Engineer: The target, a CXXX repeat peptide modification system protein from Clostridium, has this sequence: MDEKVLGQIKKEERDIIQDLYERINSLESLAITLSEKSLDTDEEEMFYTKLLKDFNETNRKYNDFWKYISNKYNVTLGKCYIDFSDCLIYSAE

The starting design is a 77-residue minibinder: MRKFTLKDFEDLKRLLEELAEKIPPMVREVAAETARKVLEKGLPIDELISRLKILFEIFELEQWEVVKKFLEEKRRQ

Folding the sequences together gives this model.
């Protein structure tokens, strides 16, 4: 089955979106680790709050950058994905 | 990419104890638990580096440079 290529993003664009993607995944993993703890102290609650703030801000940047990609390359988030190794946009359908 | 091993985990715990006066107890706990999950899932050391970078960043801990060098040295073995 041939993979359908929808476009090729620039290396600079790949670097930005890959960094955001990887940061989101790492924040999510940390959040899971923290959620397995009882948050009994003010310090623990403050850390969780900072983590959630960073997660929300990173997600906002990721979504904003995907909007830029979607408009520039005429693709739709949810119907495609980017392979960071070759900078190609593939159809997810 | 070299996988994070049980020996690497024990070495990391010793490093975190050596830095205990400068790293808050909660950060050390989360770091150790994060490393344990990477070990159990057989994930590469790069995954641990990524997660711990964020943890130390949020708390603005300079000791990240020490931990990063340790993990990068382990990655090269």
């Amino acid at each position: 089955m041939d993979e359908k290529v929808l476009g090729q993003i620039k290396k600079e664009e790949r670097d930005i979106i890959q960094d955001l993607y990887e940061r989101i995944n790492s924040l999510e993993s940390l959040a899971i680790t923290l959620s397995e703890k009882s948050l009994d102290t003010d310090e623990e609650e403050m850390f969780y709050t900072k983590l959630l703030k960073d997660f929300n801000e990173t997600n906002r940047k990721y979504n904003d950058f995907w909007k830029y990609i979607s408009n520039k390359y005429n693709v739709t988030l949810g119907k495609c994905y980017i392979d960071f190794s070759d900078c190609l946009i593939y159809s997810a359908e | 990419m070299r996988k994070f091993t049980l020996k690497d985990f024990e070495d990391l715990k010793r490093l975190l104890e050596e830095l205990a006066e400068k790293i808050p107890p909660m950060v050390r706990e989360v770091a150790a638990e994060t490393a344990r999950k990477v070990l159990e899932k057989g994930l590469p050391i790069d995954e641990l580096i990524s997660r711990l970078k964020i943890l130390f960043e949020i708390f603005e801990l300079e000791q990240w440079e020490v931990v990063k060098k340790f993990l990068e040295e382990k990655r090269r073995q």

Where do they meet?

Analyst: The binder's second and third helices lie against a mostly helical site. There the target offers hydrophobic Leu27, Leu30 and Phe47, polar Ser26, Ser29 and Thr33, and charged residues including Arg23 and Lys37. Every structure and outcome here is computed, with no measurement behind it.

Engineer: The first round mutates the binder with S50E and E57K. Ser50 hydrogen-bonds to target Ser26, and Glu57 forms a salt bridge with target Arg23. Does the binder hold on any differently?

Analyst: Yes, it is predicted to lose hold, and no reliable bound arrangement emerges. Both mutations may bring like charges together, Glu50 near target Glu22 and Lys57 near Arg23, but their effects can't be separated.

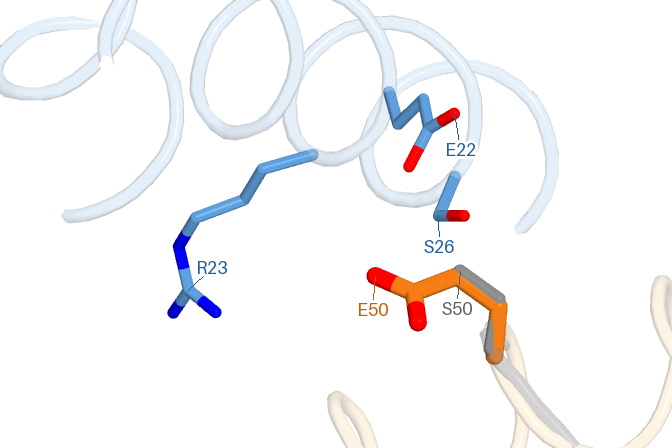
S50E beside target Glu22, Arg23 and Ser26, with the old side chain gray, the new one orange and target residues blue. The close-ups each come from a single predicted structure, whose polar contacts are dashed; the text goes by what most predictions agree on, which may be fewer bonds.

Engineer: Arg51 rests against target Ser26 and Ser29, hydrogen-bonding to the latter. Evaluate R51A: better, worse or equivalent?

Analyst: A worse binder, by prediction, with an uncertain placement. Alanine has neither arginine's reach nor its hydrogen-bond donors, so it probably leaves those serines without a partner.

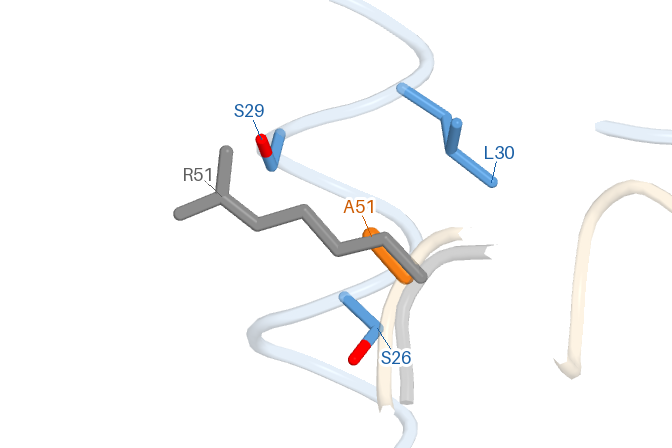
R51A with target Ser26, Ser29 and Leu30.

Engineer: Leu6, in the first helix, has no lasting contact with the target. If the parent sequence, our best so far, acquires L6K, which way would binding move?

Analyst: Probably nowhere; the prediction stays flat. Lys6 also stays clear of the target, which likely explains it. We keep leucine.

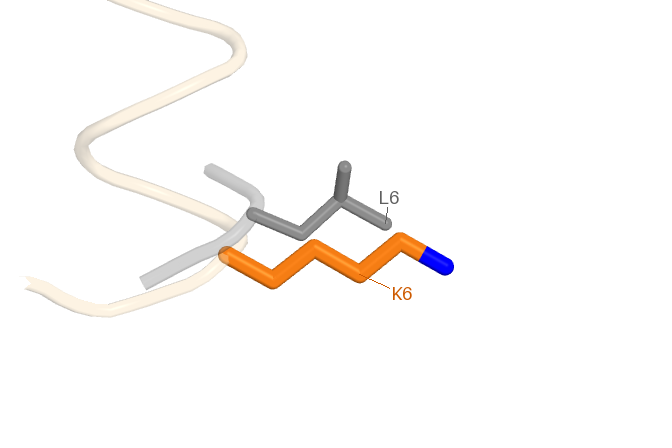
L6K, with no target residue near enough to draw.

Engineer: Next come E29F and R51E. Glu29 forms a salt bridge with target Lys37, and Arg51 meets the two serines. Gain, loss or neutral?

Analyst: A large predicted loss, with no dependable model of the complex. Phenylalanine cannot pair with lysine's charge, and glutamate cannot donate arginine's hydrogen bond. Either could contribute.

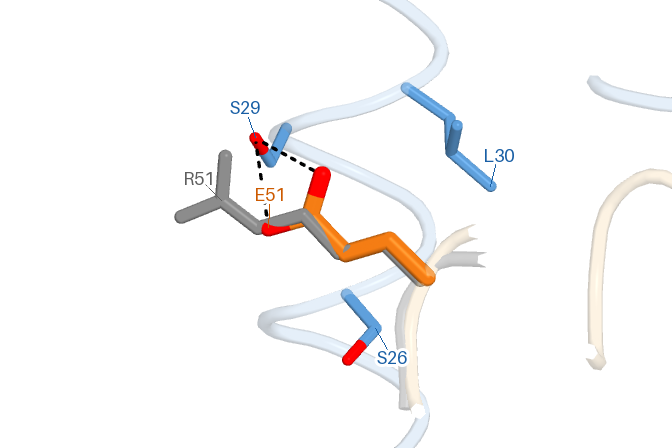
R51E with target Ser26, Ser29 and Leu30.

Engineer: Binder Glu47 only grazes target Ser26, while Ile58 nestles against target Phe47, Lys50 and Leu51. Following E47R and I58N, how does the binder compare?

Analyst: It is expected to bind far worse, and its position is unresolved. Putting polar asparagine into a greasy patch is a plausible cause, though the arginine may share the blame.

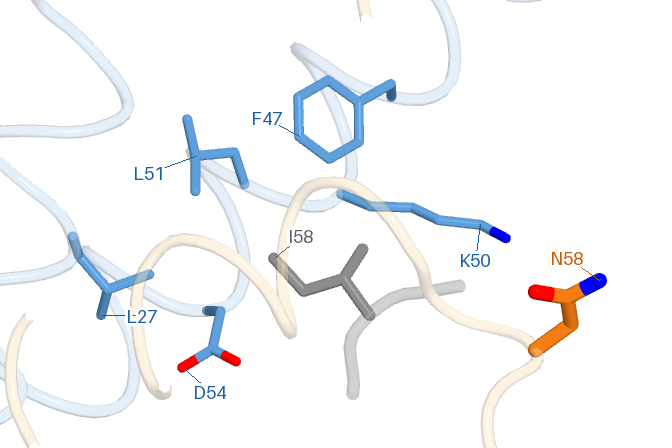
I58N, overlaid on the parent's pose, with target Leu27, Phe47, Lys50 and Leu51.

Engineer: Leu55 touches target Leu30 and Phe47, and Phe59 leans on that same Phe47. How do L55M and F59W alter the interaction?

Analyst: They leave the modelled strength about the same. Met55 keeps both of leucine's partners, while Trp59 keeps Phe47 and reaches target Glu43. The patch seems to accept these hydrophobic substitutes without rewarding them, so neither is carried forward.

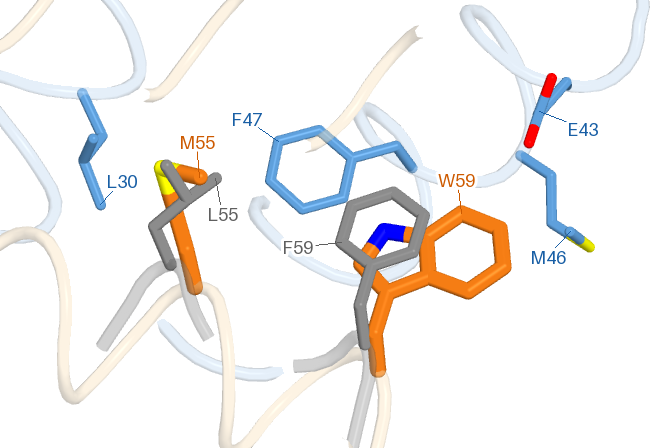
F59W and L55M with target Leu30, Glu43 and Phe47.

Engineer: Suppose we swap in E57K and I58L, where Glu57 pairs with target Arg23 and Ile58 contacts target Phe47, Lys50 and Leu51. Does the hold change?

Analyst: Yes, the computed hold weakens. Leu58 keeps all three neighbours, but Lys57 makes no stable contact. Elsewhere, binder Met26 reaches target Leu34 and Val30 reaches target Thr33. The charge reversal near Arg23 is the likelier cost, although leucine's different shape could matter.

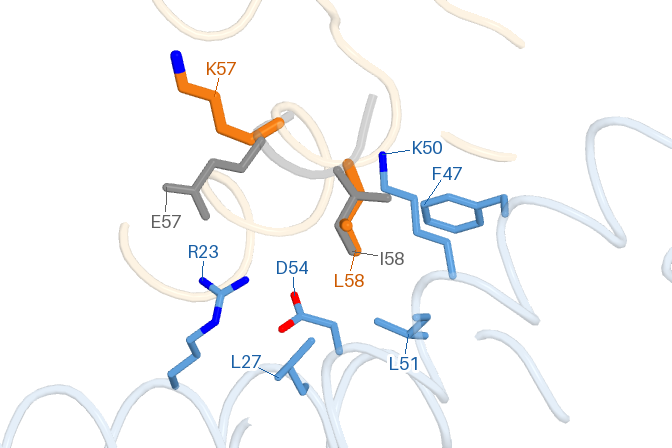
I58L and E57K with target Arg23, Phe47, Lys50 and Leu51.

Engineer: Thr34 just brushes target Leu30 and Thr33. Is T34Q better, worse or equivalent?

Analyst: A better binder in the prediction. Gln34 lies against target Ser29 and Leu30, hydrogen-bonding to the Ser29 backbone and to Thr33. Binder Val30 also gains contact with Thr33. Glutamine's longer side chain apparently delivers an amide to polar groups that threonine couldn't engage. T34Q joins the parent sequence.

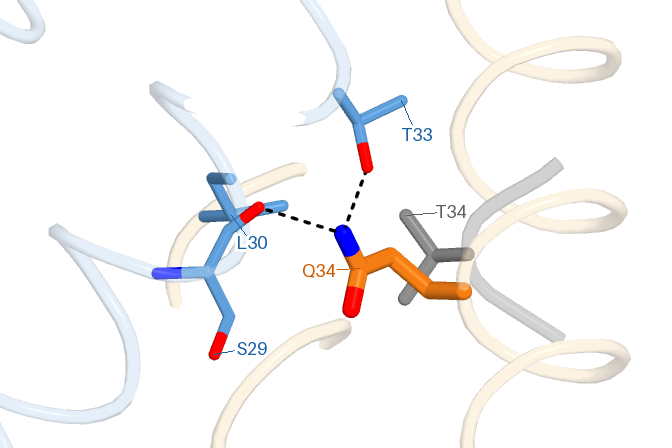
T34Q with target Ser29, Leu30 and Thr33.

Engineer: Glu29 still has its salt bridge to target Lys37. If the parent acquires E29L, where would binding go?

Analyst: Sharply downward, most likely, and the prediction settles on no trustworthy pose. This mutation stands alone, so position 29 itself matters. Leucine presumably fails because it offers the lysine no opposite charge, as with phenylalanine earlier.

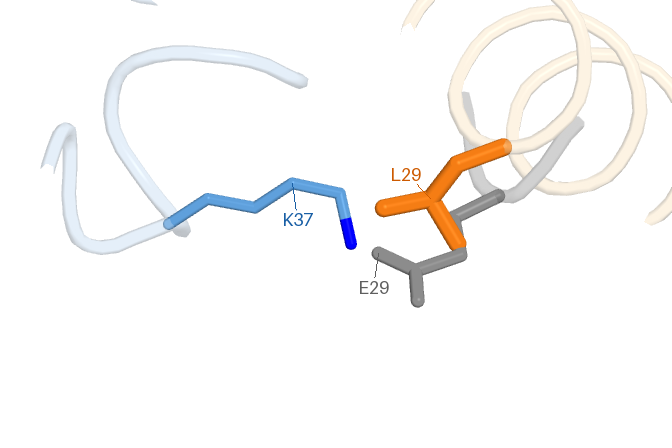
E29L with target Lys37.

Engineer: Now S50R with I58Y. Ser50 bonds to target Ser26, and Ile58 sits against target Phe47, Lys50 and Leu51. Gain, loss or neutral?

Analyst: A large predicted gain, and both enter the parent sequence. Arg50 lies along target Glu22 and forms a salt bridge with it, while Tyr58 presses on Phe47 and Lys50. New hydrogen bonds link binder Gln34 to target Ser29 and binder Glu47 to target Ser26. Binder Met26 leaves Phe47, and both Ile54 and Glu57 leave Arg23, so that salt bridge is dispensable here. The new charge pair and the broad ring may each help, but neither is isolated.

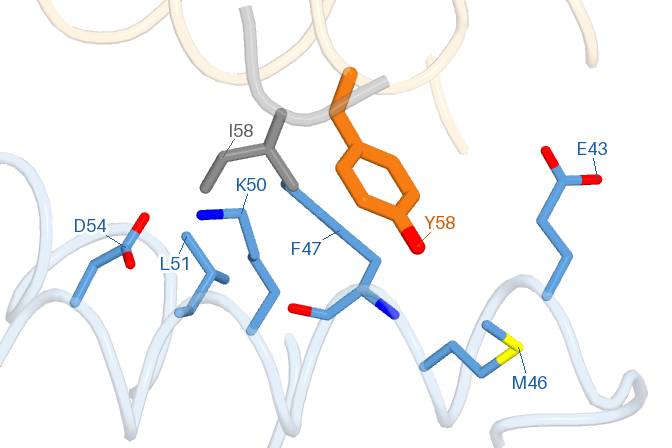
I58Y with target Glu43, Phe47, Lys50 and Leu51.

Engineer: Val30 contacts target Thr33 and Lys37, and binder Glu33 also rests on Thr33. Following V30G and E33H, how does the binder compare?

Analyst: Its predicted binding is far worse, with no credible docking. Glycine removes a packing side chain and tends to destabilize helices, which could explain it, though histidine's part is unknown.

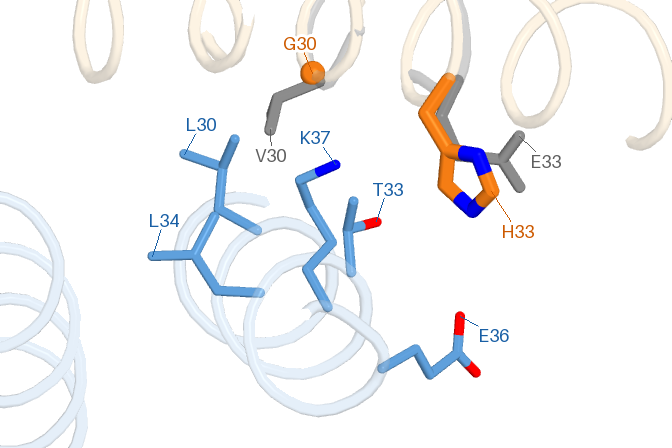
E33H and V30G, overlaid on the parent's pose, with target Thr33, Leu34 and Lys37.

Engineer: Take E29L with E33K, where Glu29 pairs with target Lys37 and Glu33 touches target Thr33. What happens to the interaction?

Analyst: It is greatly diminished in the prediction, and the binder has no well-defined placement. E29L alone already costs a great deal, so this says little about lysine at 33.

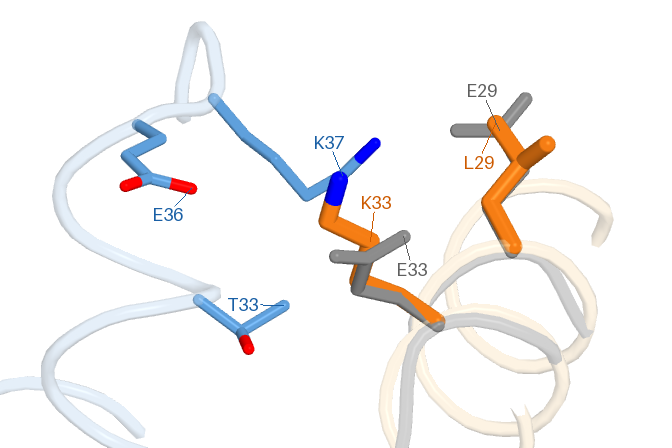
E33K and E29L, overlaid on the parent's pose, with target Thr33, Glu36 and Lys37.

Engineer: Binder Glu47 hydrogen-bonds to target Ser26, and Arg50 bridges to target Glu22. With E47D and R50I, does it hold on any differently?

Analyst: Not really; the computed hold is much as before, and the parent stays. Ile50 only skims Glu22 and Ser26, Asp47 sits near the like-charged Glu22, and Arg51 stops packing against target Ser29. The contacts don't explain this tolerance. It does suggest that the Glu22 bridge is optional, and that Tyr58 may account for much of the earlier gain.

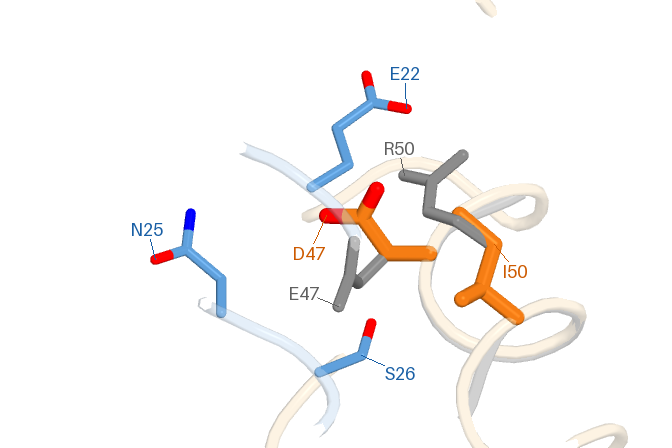
R50I and E47D with target Glu22, Asn25 and Ser26.

Engineer: Evaluate R50N with F59Y. Arg50 pairs with target Glu22, and Phe59 now contacts target Glu43 and Phe47.

Analyst: A worse binder, as modelled. Asn50 hardly reaches Glu22 or Ser26, while Tyr59 keeps both neighbours. Binder Glu47 loses its bond to target Ser26, and Ile54 picks up contact with that serine. The previous round sheds the same salt bridge without cost, so tyrosine's added hydroxyl or asparagine's poor fit to helices may be responsible.

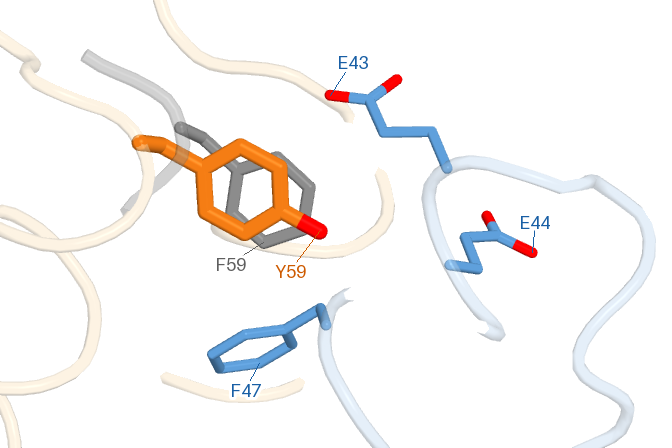
F59Y with target Glu43, Glu44 and Phe47.

Engineer: If the parent acquires just F59M, replacing the ring against target Glu43 and Phe47, which way would binding move?

Analyst: Downward, according to the prediction. Met59 touches the same two residues, and binder Met26, Arg50 and Tyr58 even gain contacts with target Leu34, Ser26 and Arg23 respectively. Contacts alone don't account for the drop. Perhaps a rigid ring fits Phe47 better than a flexible chain, consistent with tryptophan being tolerated, though the tyrosine variant shows that a ring is no guarantee.

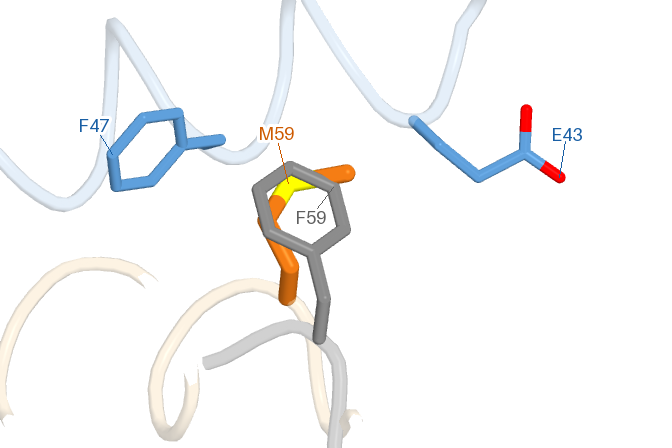
F59M with target Glu43 and Phe47.

Engineer: Met26 now touches only target Glu44, and Arg28 has no consistent target contact. Are M26F and R28A a gain, a loss or neutral?

Analyst: A predicted gain, and both are kept. Phe26 spreads across target Leu34, Lys37, Leu39, Glu44 and Phe47, while binder Val30 loses touch with target Thr33. Ala28 stays off the interface. The ring probably fills a largely hydrophobic hollow better than methionine, although an indirect contribution from alanine can't be excluded.

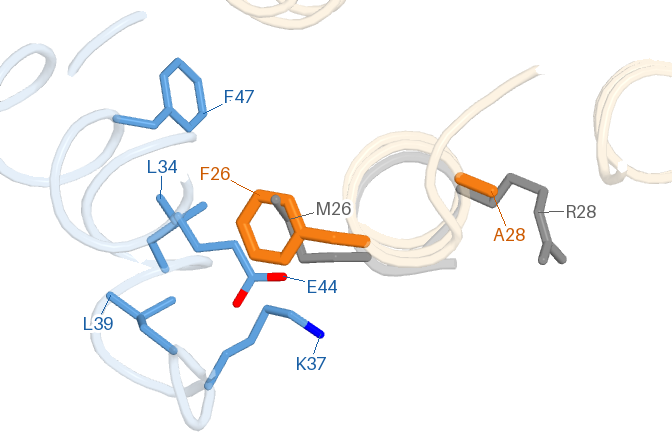
M26F and R28A with target Leu34, Lys37, Leu39, Glu44 and Phe47.

Engineer: Which design is best overall?

Analyst: That last one, carrying M26F, R28A, T34Q, S50R and I58Y. It is predicted to bind far better than the start, with a confidently modelled interface. Its sequence is: MRKFTLKDFEDLKRLLEELAEKIPPFVAEVAAEQARKVLEKGLPIDELIRRLKILFEYFELEQWEVVKKFLEEKRRQ

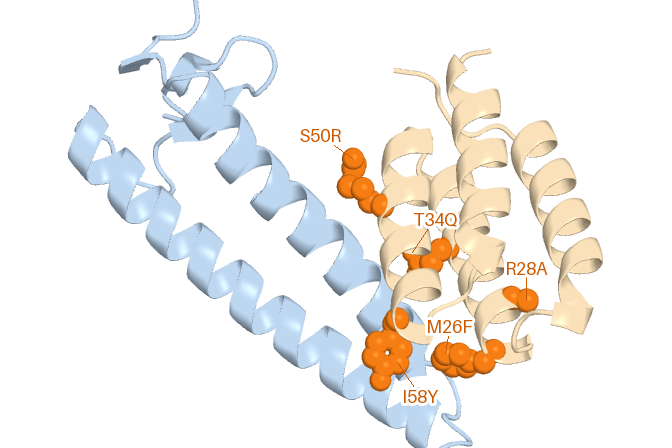
The final complex, with the target pale blue, the binder pale orange and side chains that differ from the start as orange spheres.

Engineer: So what does this target want from a binder?

Analyst: The predictions favor hydrophobic cover around target Phe47, supplied by binder Phe26, Leu55, Tyr58 and Phe59, with Ile54 against target Leu27 and Leu30, and Val30 against target Leu34 and Lys37. Around that, they favor well-matched polar groups: an acid at binder position 29 for target Lys37, glutamine at 34 for target Ser29 and Thr33, and arginine at 51 for target Ser26 and Ser29. Arg50 suits target Glu22, but appears replaceable.

They disfavor leucine at 29, alanine at 51 and methionine at 59, each costly on its own. Glycine at 30, glutamate at 50, lysine at 57 and asparagine at 58 also look worth avoiding, though that evidence comes only from paired mutations.